Scientist: The target is a type II toxin-antitoxin system RelE/ParE family toxin from Actinomycetes, possibly one domain of it, and the binder is a nanobody.

Target: MVWKIEYSPRVVKAFKKDLDHEIVRRMVAKLEEAAALDDPTEMAKPMQGGLKGLWSYRIAGGYRVIADVQPDRLVILAVDAGPRRSVYER

Starting design: QWQLVESGGGLVQAGGSLRLSCTASGFPLSILHVGWYRQTAGNEREWVAWITRFGSTDYADSVKGRFTISRDNAKNTVYLQMNSLKPEDTAVYYCAASFNNPLSPDGIDYWGQGTPVTVSS

Backbone model:
């Protein structure tokens, strides 16, 4: 399977303006590791409540990337990224 | 603050060659898709060439077979080798980079300042 990574406008804004570039590098690398798997969700935890159906990828230093993993399109869509508190409480 | 810096532009005779470079400072280009646009006075920026972070390339029909885009991640640099230059290639060349593959210039996340190229007949 060939998974493709896409980033929402919210995530691109966070990468450009809000996050240290080393954290952004780690986030991109984590998603690339996930995209190399037959099932990218093996590296993620399911979100709960109002975010049910989305997946959380843990990044060292207390950061998260929230993704919509779409098997029908073979796309991992990053929909939010940031410190754990900021992405969960939105 | 990190930025894209182009170099290698200048004046060249038709049929000649130039190699443009785009170097990022403070940020790894390896996590971005990168490409080149060019612009003549009074016109919109025109897409020229693109290289994904995985190394796949694509070219505008007007330059296909004459221009080659490449990347050297160790030097944090993307190159545009321009051969068989024509007066129609005269433009300011801009390095462009994005996290996604863009459908239009509006999808570009970072632009360089531009490097002028003049091809004389």

How does the nanobody sit?

Colleague: Numbering runs sequentially along each chain, with no antibody scheme. In CDR1, F27, P28 and I31 rest on the target's helical H21, R25 and V28, respectively. In CDR2, R53 forms a salt bridge with target E32. In CDR3, F99 nestles against target Y7, V12 and F15, N100 meets Y7 on a strand, and D109 and Y110 lie against target K16. All structures and effects here come from computation, not experiment.

Scientist: The first trial is I31→R + D109→Q. I31 touches target V28, and D109's backbone hydrogen-bonds to target K16. What happens?

Colleague: Predicted affinity is far lower, and no reliable binding arrangement emerges. Arginine may suit the hydrophobic V28 poorly, especially near the target's positive R25, but either replacement could be responsible.

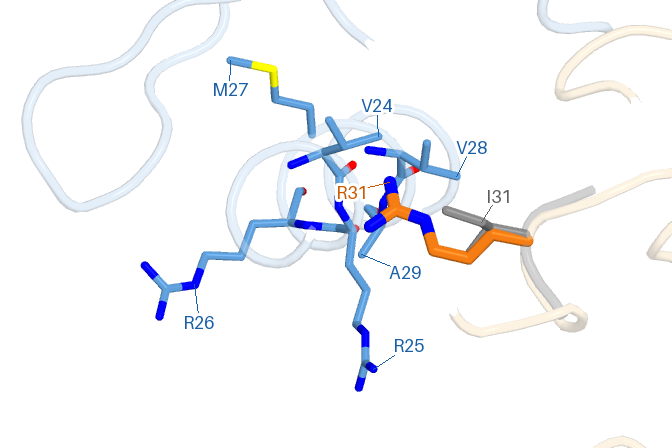
I31→R is overlaid on the earlier pose, with the old side chain gray, the new one orange and target residues, including V24, R25 and V28, blue. In every panel, a dashed line is a polar contact in that particular model; the text goes by what most predictions agree on, which may be fewer bonds.

Scientist: What about N100→Y? The asparagine touches target Y7 and hydrogen-bonds to its backbone.

Colleague: It is predicted to diminish binding sharply, leaving the nanobody's placement uncertain. A compact amide suits an exposed strand backbone, and a bulky ring probably cannot reproduce that geometry.

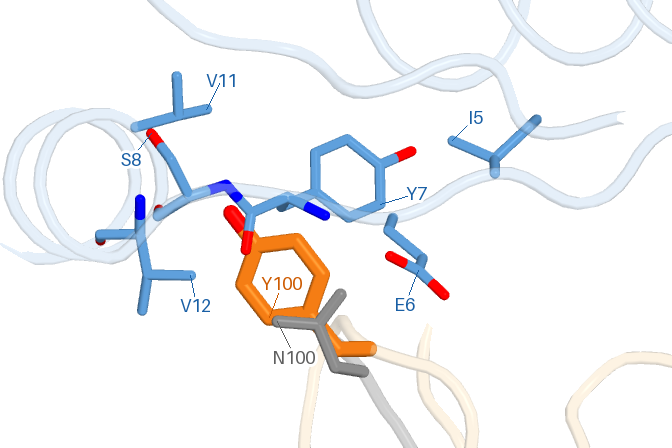
N100→Y is overlaid on the earlier pose beside target I5, E6 and Y7.

Scientist: And F54→R in CDR2, where phenylalanine only grazes target E32?

Colleague: It far outperforms the start in silico and becomes the current lead. R54 forms a salt bridge with E32 and a hydrogen bond to the backbone of target W3, in a loop. Its long, positive side chain likely satisfies polar partners that phenylalanine cannot. Elsewhere, binder G26's backbone hydrogen-bonds to target H21, R53 meets target V28, and D109 gains a salt bridge with target K16.

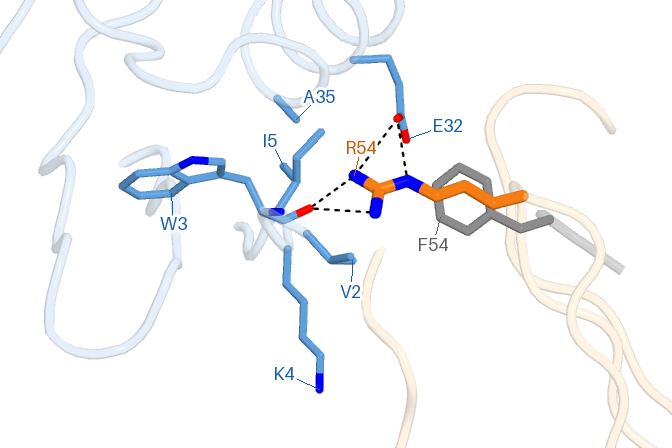
F54→R is shown with target W3, E32 and A35.

Scientist: With R54 carried forward, how does N100→I fare at the contact with target Y7?

Colleague: Predicted affinity is much lower, with no dependable model of the complex. Isoleucine's side chain cannot hydrogen-bond, so it may leave the strand's backbone without a partner.

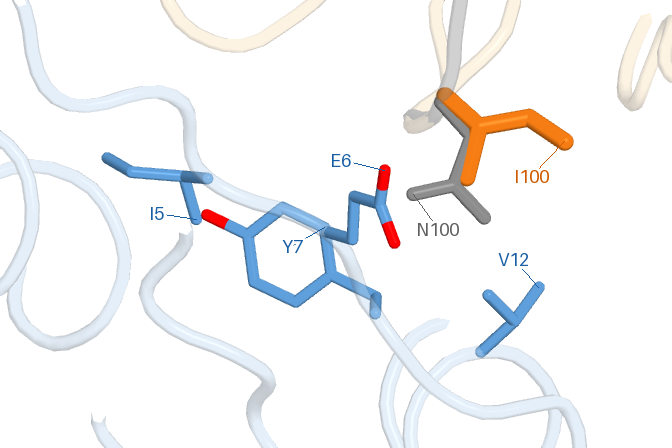
N100→I is overlaid on the earlier pose near target Y7 and V12.

Scientist: D109 now has both a backbone hydrogen bond and a salt bridge to target K16. What does D109→L do?

Colleague: It underperforms the current lead by a wide margin in silico, and its position on the target is unresolved. Leucine is roughly aspartate's shape but nonpolar, which suggests that charge or polarity matters here.

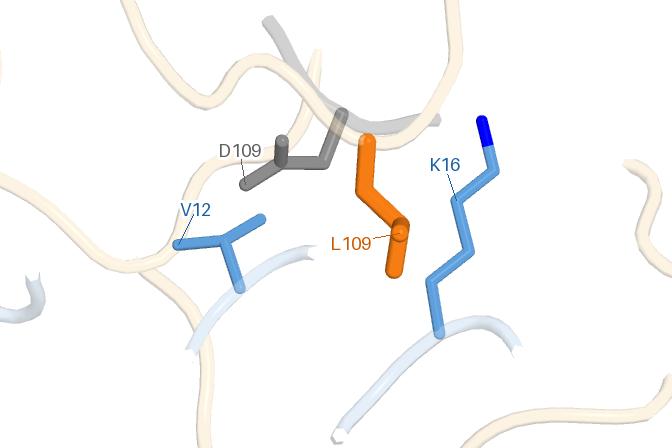
D109→L is shown beside target V12 and K16.

Scientist: S30→K + P102→N changes CDR1 and CDR3 residues that have no consistent target contact. What follows?

Colleague: The pair is predicted to diminish binding greatly. N102 still has no regular partner, while K30 brings a positive charge near target R25. Repulsion is plausible, though an effect of N102 on the loop cannot be excluded.

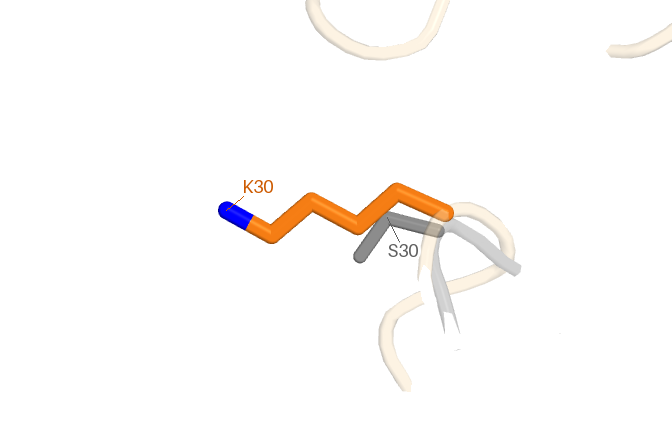
S30→K is shown with no target residue close enough to draw.

Scientist: How about P102→D + Y110→F? P102 has no lasting contact, and Y110 leans on target K16.

Colleague: Predicted affinity is higher, making this the current lead. D102 remains without a steady partner, and F110 still lies against K16. Binder F99 picks up contact with target Y7, as in the starting design, while D109 loses its salt bridge. These contacts don't clearly explain the gain, and neither replacement can take sole credit.

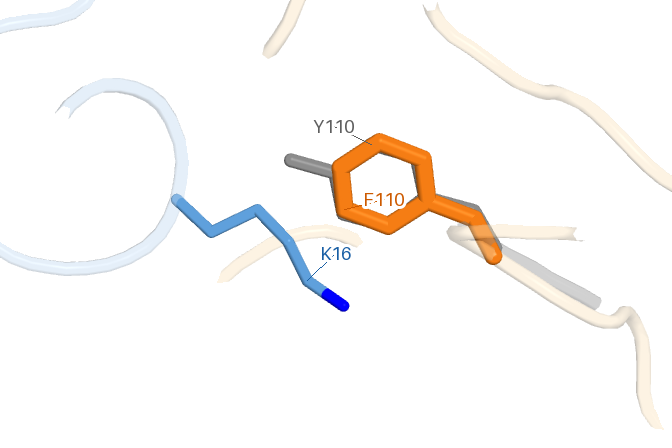
Y110→F is shown next to target K16.

Scientist: The current lead now carries R54, D102 and F110. What of F27→T + F99→L, where F27 touches target H21 and F99 touches target Y7, V12 and F15?

Colleague: It underperforms heavily in silico. T27 only brushes H21, and L99 keeps V12 and F15 but misses Y7. Binder I31 also loses target R25, and R54 loses its bond to target W3. The smaller side chains probably cover these surfaces less fully, though their effects cannot be separated.

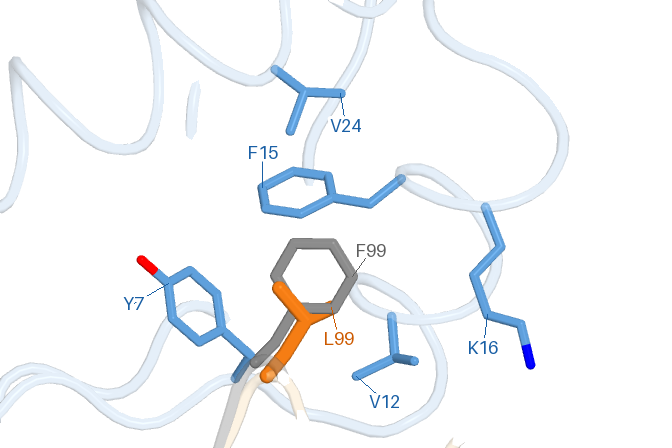
F99→L is shown among target Y7, V12 and F15.

Scientist: N100→S puts a smaller polar residue where asparagine bonds to the backbone of target Y7. How does it compare?

Colleague: Predicted affinity is far lower, and no convincing complex appears. Serine can hydrogen-bond but may be too short, so polarity alone seems insufficient.

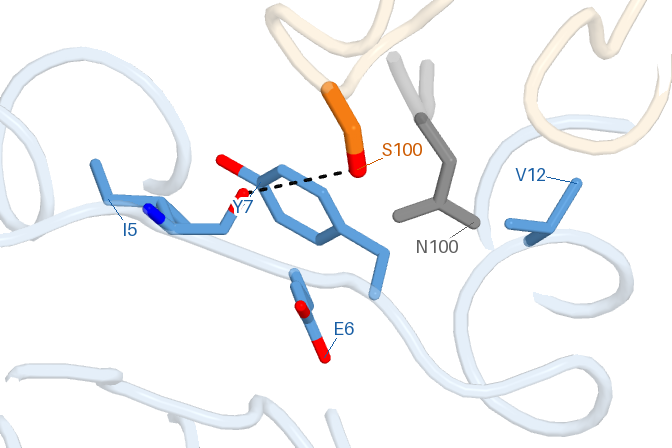
N100→S is shown near target I5, E6 and Y7.

Scientist: In the current lead, I31 touches target R25 and V28. What happens with I31→M?

Colleague: It is predicted to diminish binding. M31 keeps R25 but trades V28 for target V24. Binder F99 also reaches V24, while F27 loses target H21. The longer, flexible methionine may seat CDR1 less snugly than branched isoleucine does.

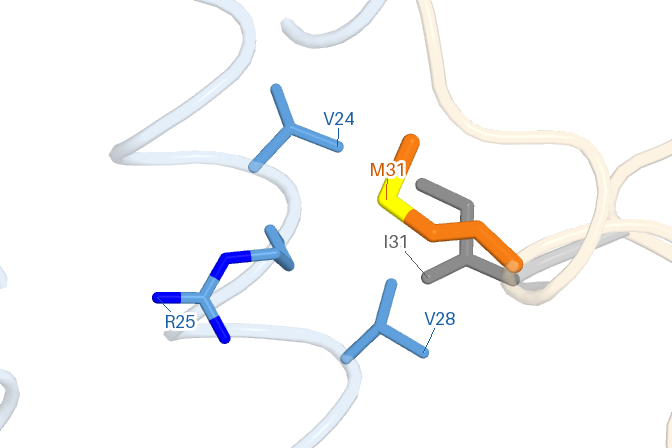
I31→M is shown against target V24, R25 and V28.

Scientist: And F99→W + F110→Y? F99 sits against target Y7, V12 and F15, and F110 against target K16.

Colleague: This greatly underperforms in silico, with no trustworthy placement. Earlier designs dock with tyrosine at 110, so suspicion falls on tryptophan's bulk, although this trial doesn't isolate it.

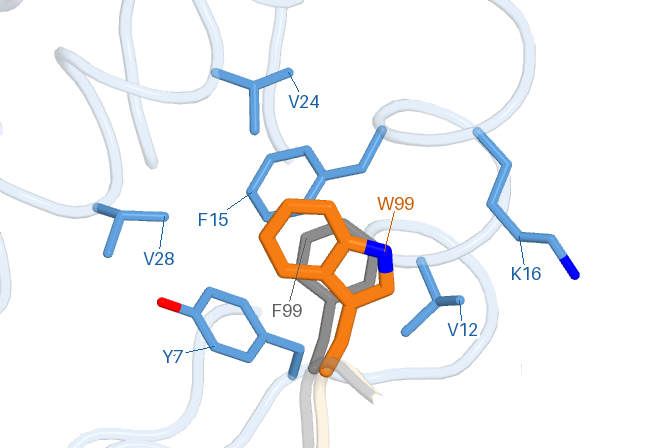
F99→W is shown with target Y7, V12, F15 and K16.

Scientist: How does I31→V + F110→I do, given that I31 rests on target R25 and V28, and F110 on target K16?

Colleague: Predicted affinity is lower. V31 keeps both partners, but I110 hardly reaches K16. The binder's framework residue W2 now meets K16 and D109 meets target V12, while R54 loses its hydrogen bond to target W3. A flat ring may cover the lysine's hydrocarbon stem better than isoleucine does, though the smaller valine could also contribute.

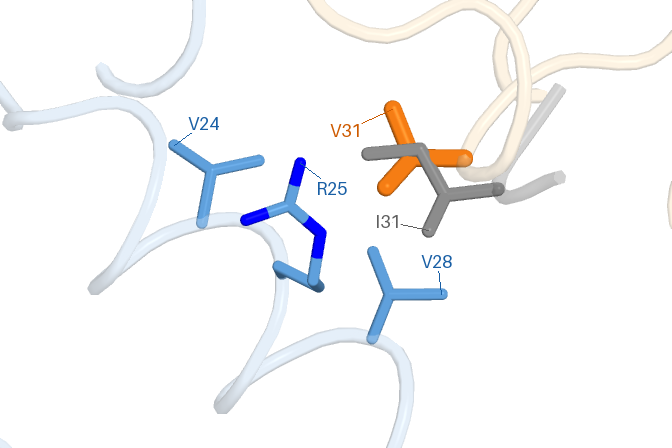
I31→V is shown beside target V24, R25 and V28.

Scientist: What about D109→W, where aspartate still touches target K16 and bonds to it through its own backbone?

Colleague: It is predicted to diminish binding severely, and the contacts cannot be assigned reliably. The current lead has no salt bridge at this position, so aspartate may instead help through loop shape or general charge attraction, which a large neutral ring could upset.

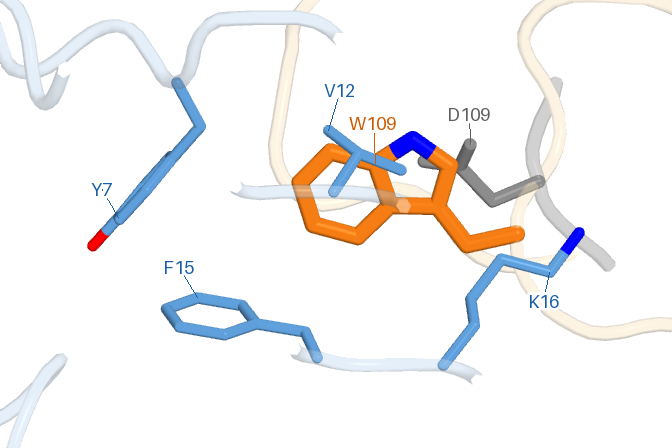
D109→W appears with target V12, F15 and K16.

Scientist: F99→Y + N100→H changes two neighbors. F99 contacts target Y7, V12 and F15, and N100 bonds to the backbone of Y7. What is the result?

Colleague: Predicted affinity is much lower, and the nanobody has no clear seat on the target. Tyrosine may push a hydroxyl into a hydrophobic patch, and histidine may not place its hydrogen-bonding atoms where asparagine does. Either could account for the loss.

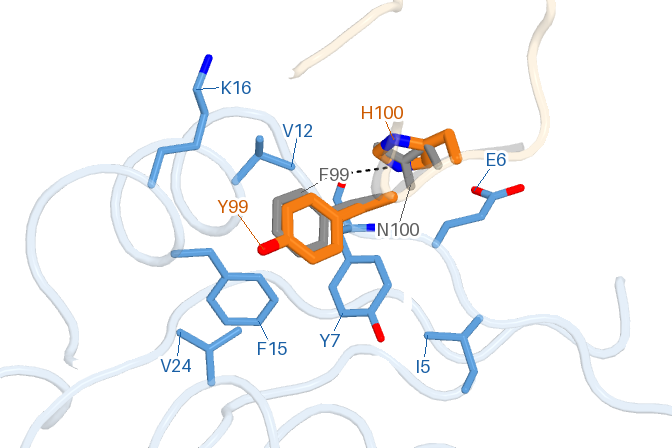
F99→Y + N100→H is shown with target Y7, V12 and F15.

Scientist: And R54→L + F99→W? R54 pairs with target E32 and the backbone of target W3, while F99 lies on target Y7, V12 and F15.

Colleague: The pair underperforms by a large margin in silico, without a credible pose. Leucine's side chain can make neither of arginine's polar interactions, and tryptophan may again crowd its patch. How much each matters is unclear.

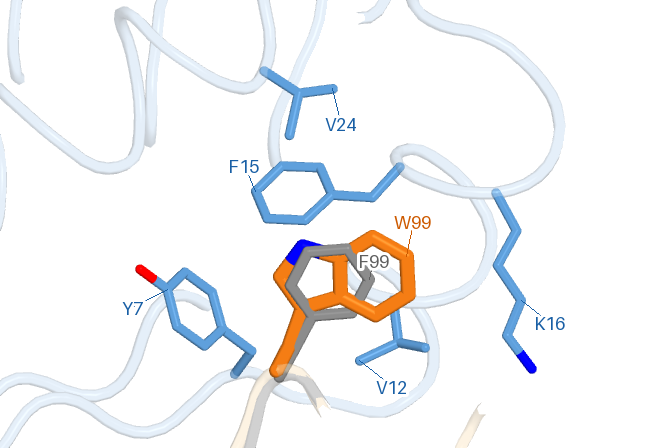
F99→W appears among target Y7, V12, F15 and V24.

Scientist: What comes of S98→M + F99→W? S98 has no regular target contact, and F99 has the same three partners.

Colleague: It is predicted to diminish binding greatly, and the arrangement is again uncertain. Tryptophan at 99 fares badly alongside three different replacements, which strengthens the inference that it is too large, although none of those trials tests it alone.

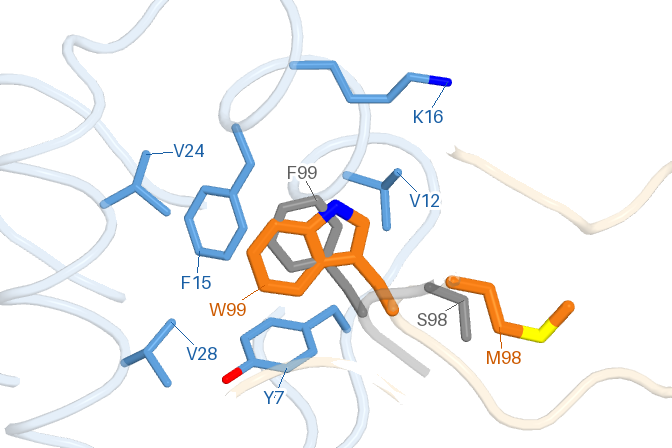
S98→M + F99→W is shown near target Y7, V12, F15 and V28.

Scientist: How about P28→L + F99→N, with P28 resting on target R25 and F99 on target Y7, V12 and F15?

Colleague: Predicted affinity is far lower, with no well-defined complex. A small polar amide is probably a poor match for that hydrophobic surface, and removing proline may loosen CDR1. The trial cannot distinguish the two.

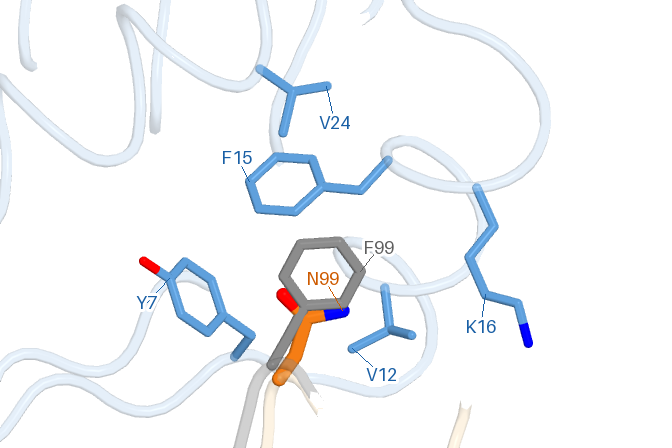
F99→N is overlaid on the earlier pose beside target Y7, V12 and F15.

Scientist: What does R54→N + D109→M do? R54 engages target E32 and W3, and D109 touches and hydrogen-bonds to target K16.

Colleague: It underperforms heavily in silico, and the nanobody shifts on the target. N54 has no consistent partner, while M109 touches K16 without the hydrogen bond, which the backbone of binder I108 now makes. Binder F99 trades target V12 for V28, F27 loses target H21, and I31 loses target R25. Asparagine probably lacks the reach and charge to stand in for arginine, but either replacement could drive the shift.

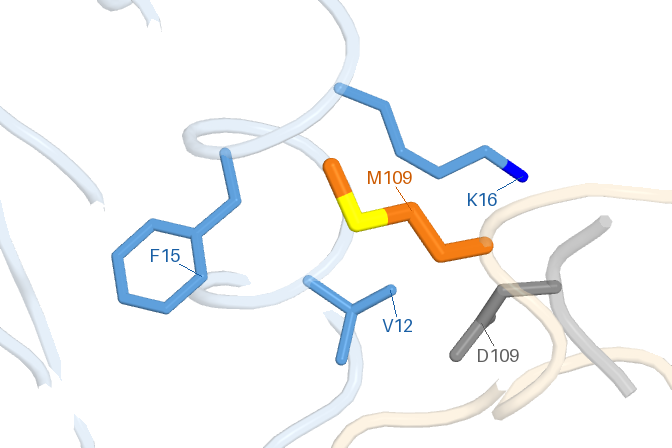
D109→M is shown with target V12, F15 and K16.

Scientist: Which design ranks highest overall?

Colleague: The one carrying F54→R + P102→D + Y110→F. Together these replacements are predicted to boost binding greatly over the start, and the interface is modelled with confidence.

Final design: QWQLVESGGGLVQAGGSLRLSCTASGFPLSILHVGWYRQTAGNEREWVAWITRRGSTDYADSVKGRFTISRDNAKNTVYLQMNSLKPEDTAVYYCAASFNNDLSPDGIDFWGQGTPVTVSS

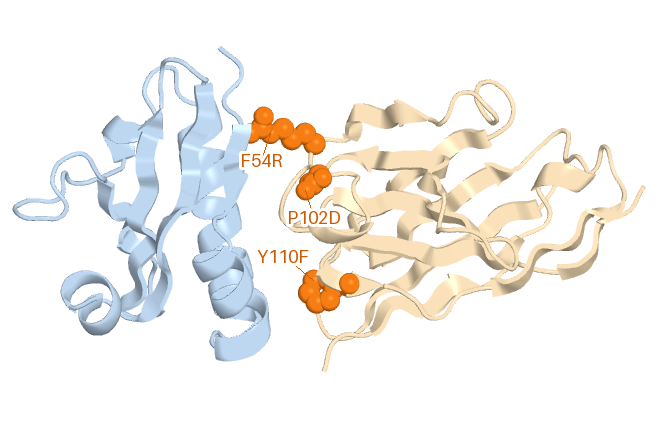
The whole final complex is shown with the target pale blue, the binder pale orange and the side chains of R54, D102 and F110 as orange spheres.

Scientist: So what does this target want from a binder?

Colleague: The predictions favor closely fitted hydrophobic contacts flanked by specific polar ones. In CDR2, they favor arginine at 54, the one replacement shown to help by itself, which reaches the backbone of target W3 and joins binder R53 at target E32. In CDR3, they favor phenylalanine at 99 against target Y7, V12 and F15, though every alternative there comes with a second replacement. Asparagine is preferred at 100 for the backbone of target Y7, and aspartate at 109 and an aromatic ring at 110 beside target K16. D102 and F110 are supported as a pair. In CDR1, the favored design keeps F27 on target H21, P28 on target R25, and branched, hydrophobic I31 across target R25 and V28.

The predictions argue against bulky, nonpolar or shorter side chains at 100, hydrophobic ones at 109 and methionine at 31. With less certainty, because the evidence comes from paired replacements, they also argue against changing the size or polarity of F99, removing the charge at 54, and placing positive residues at 30 or 31 near target R25.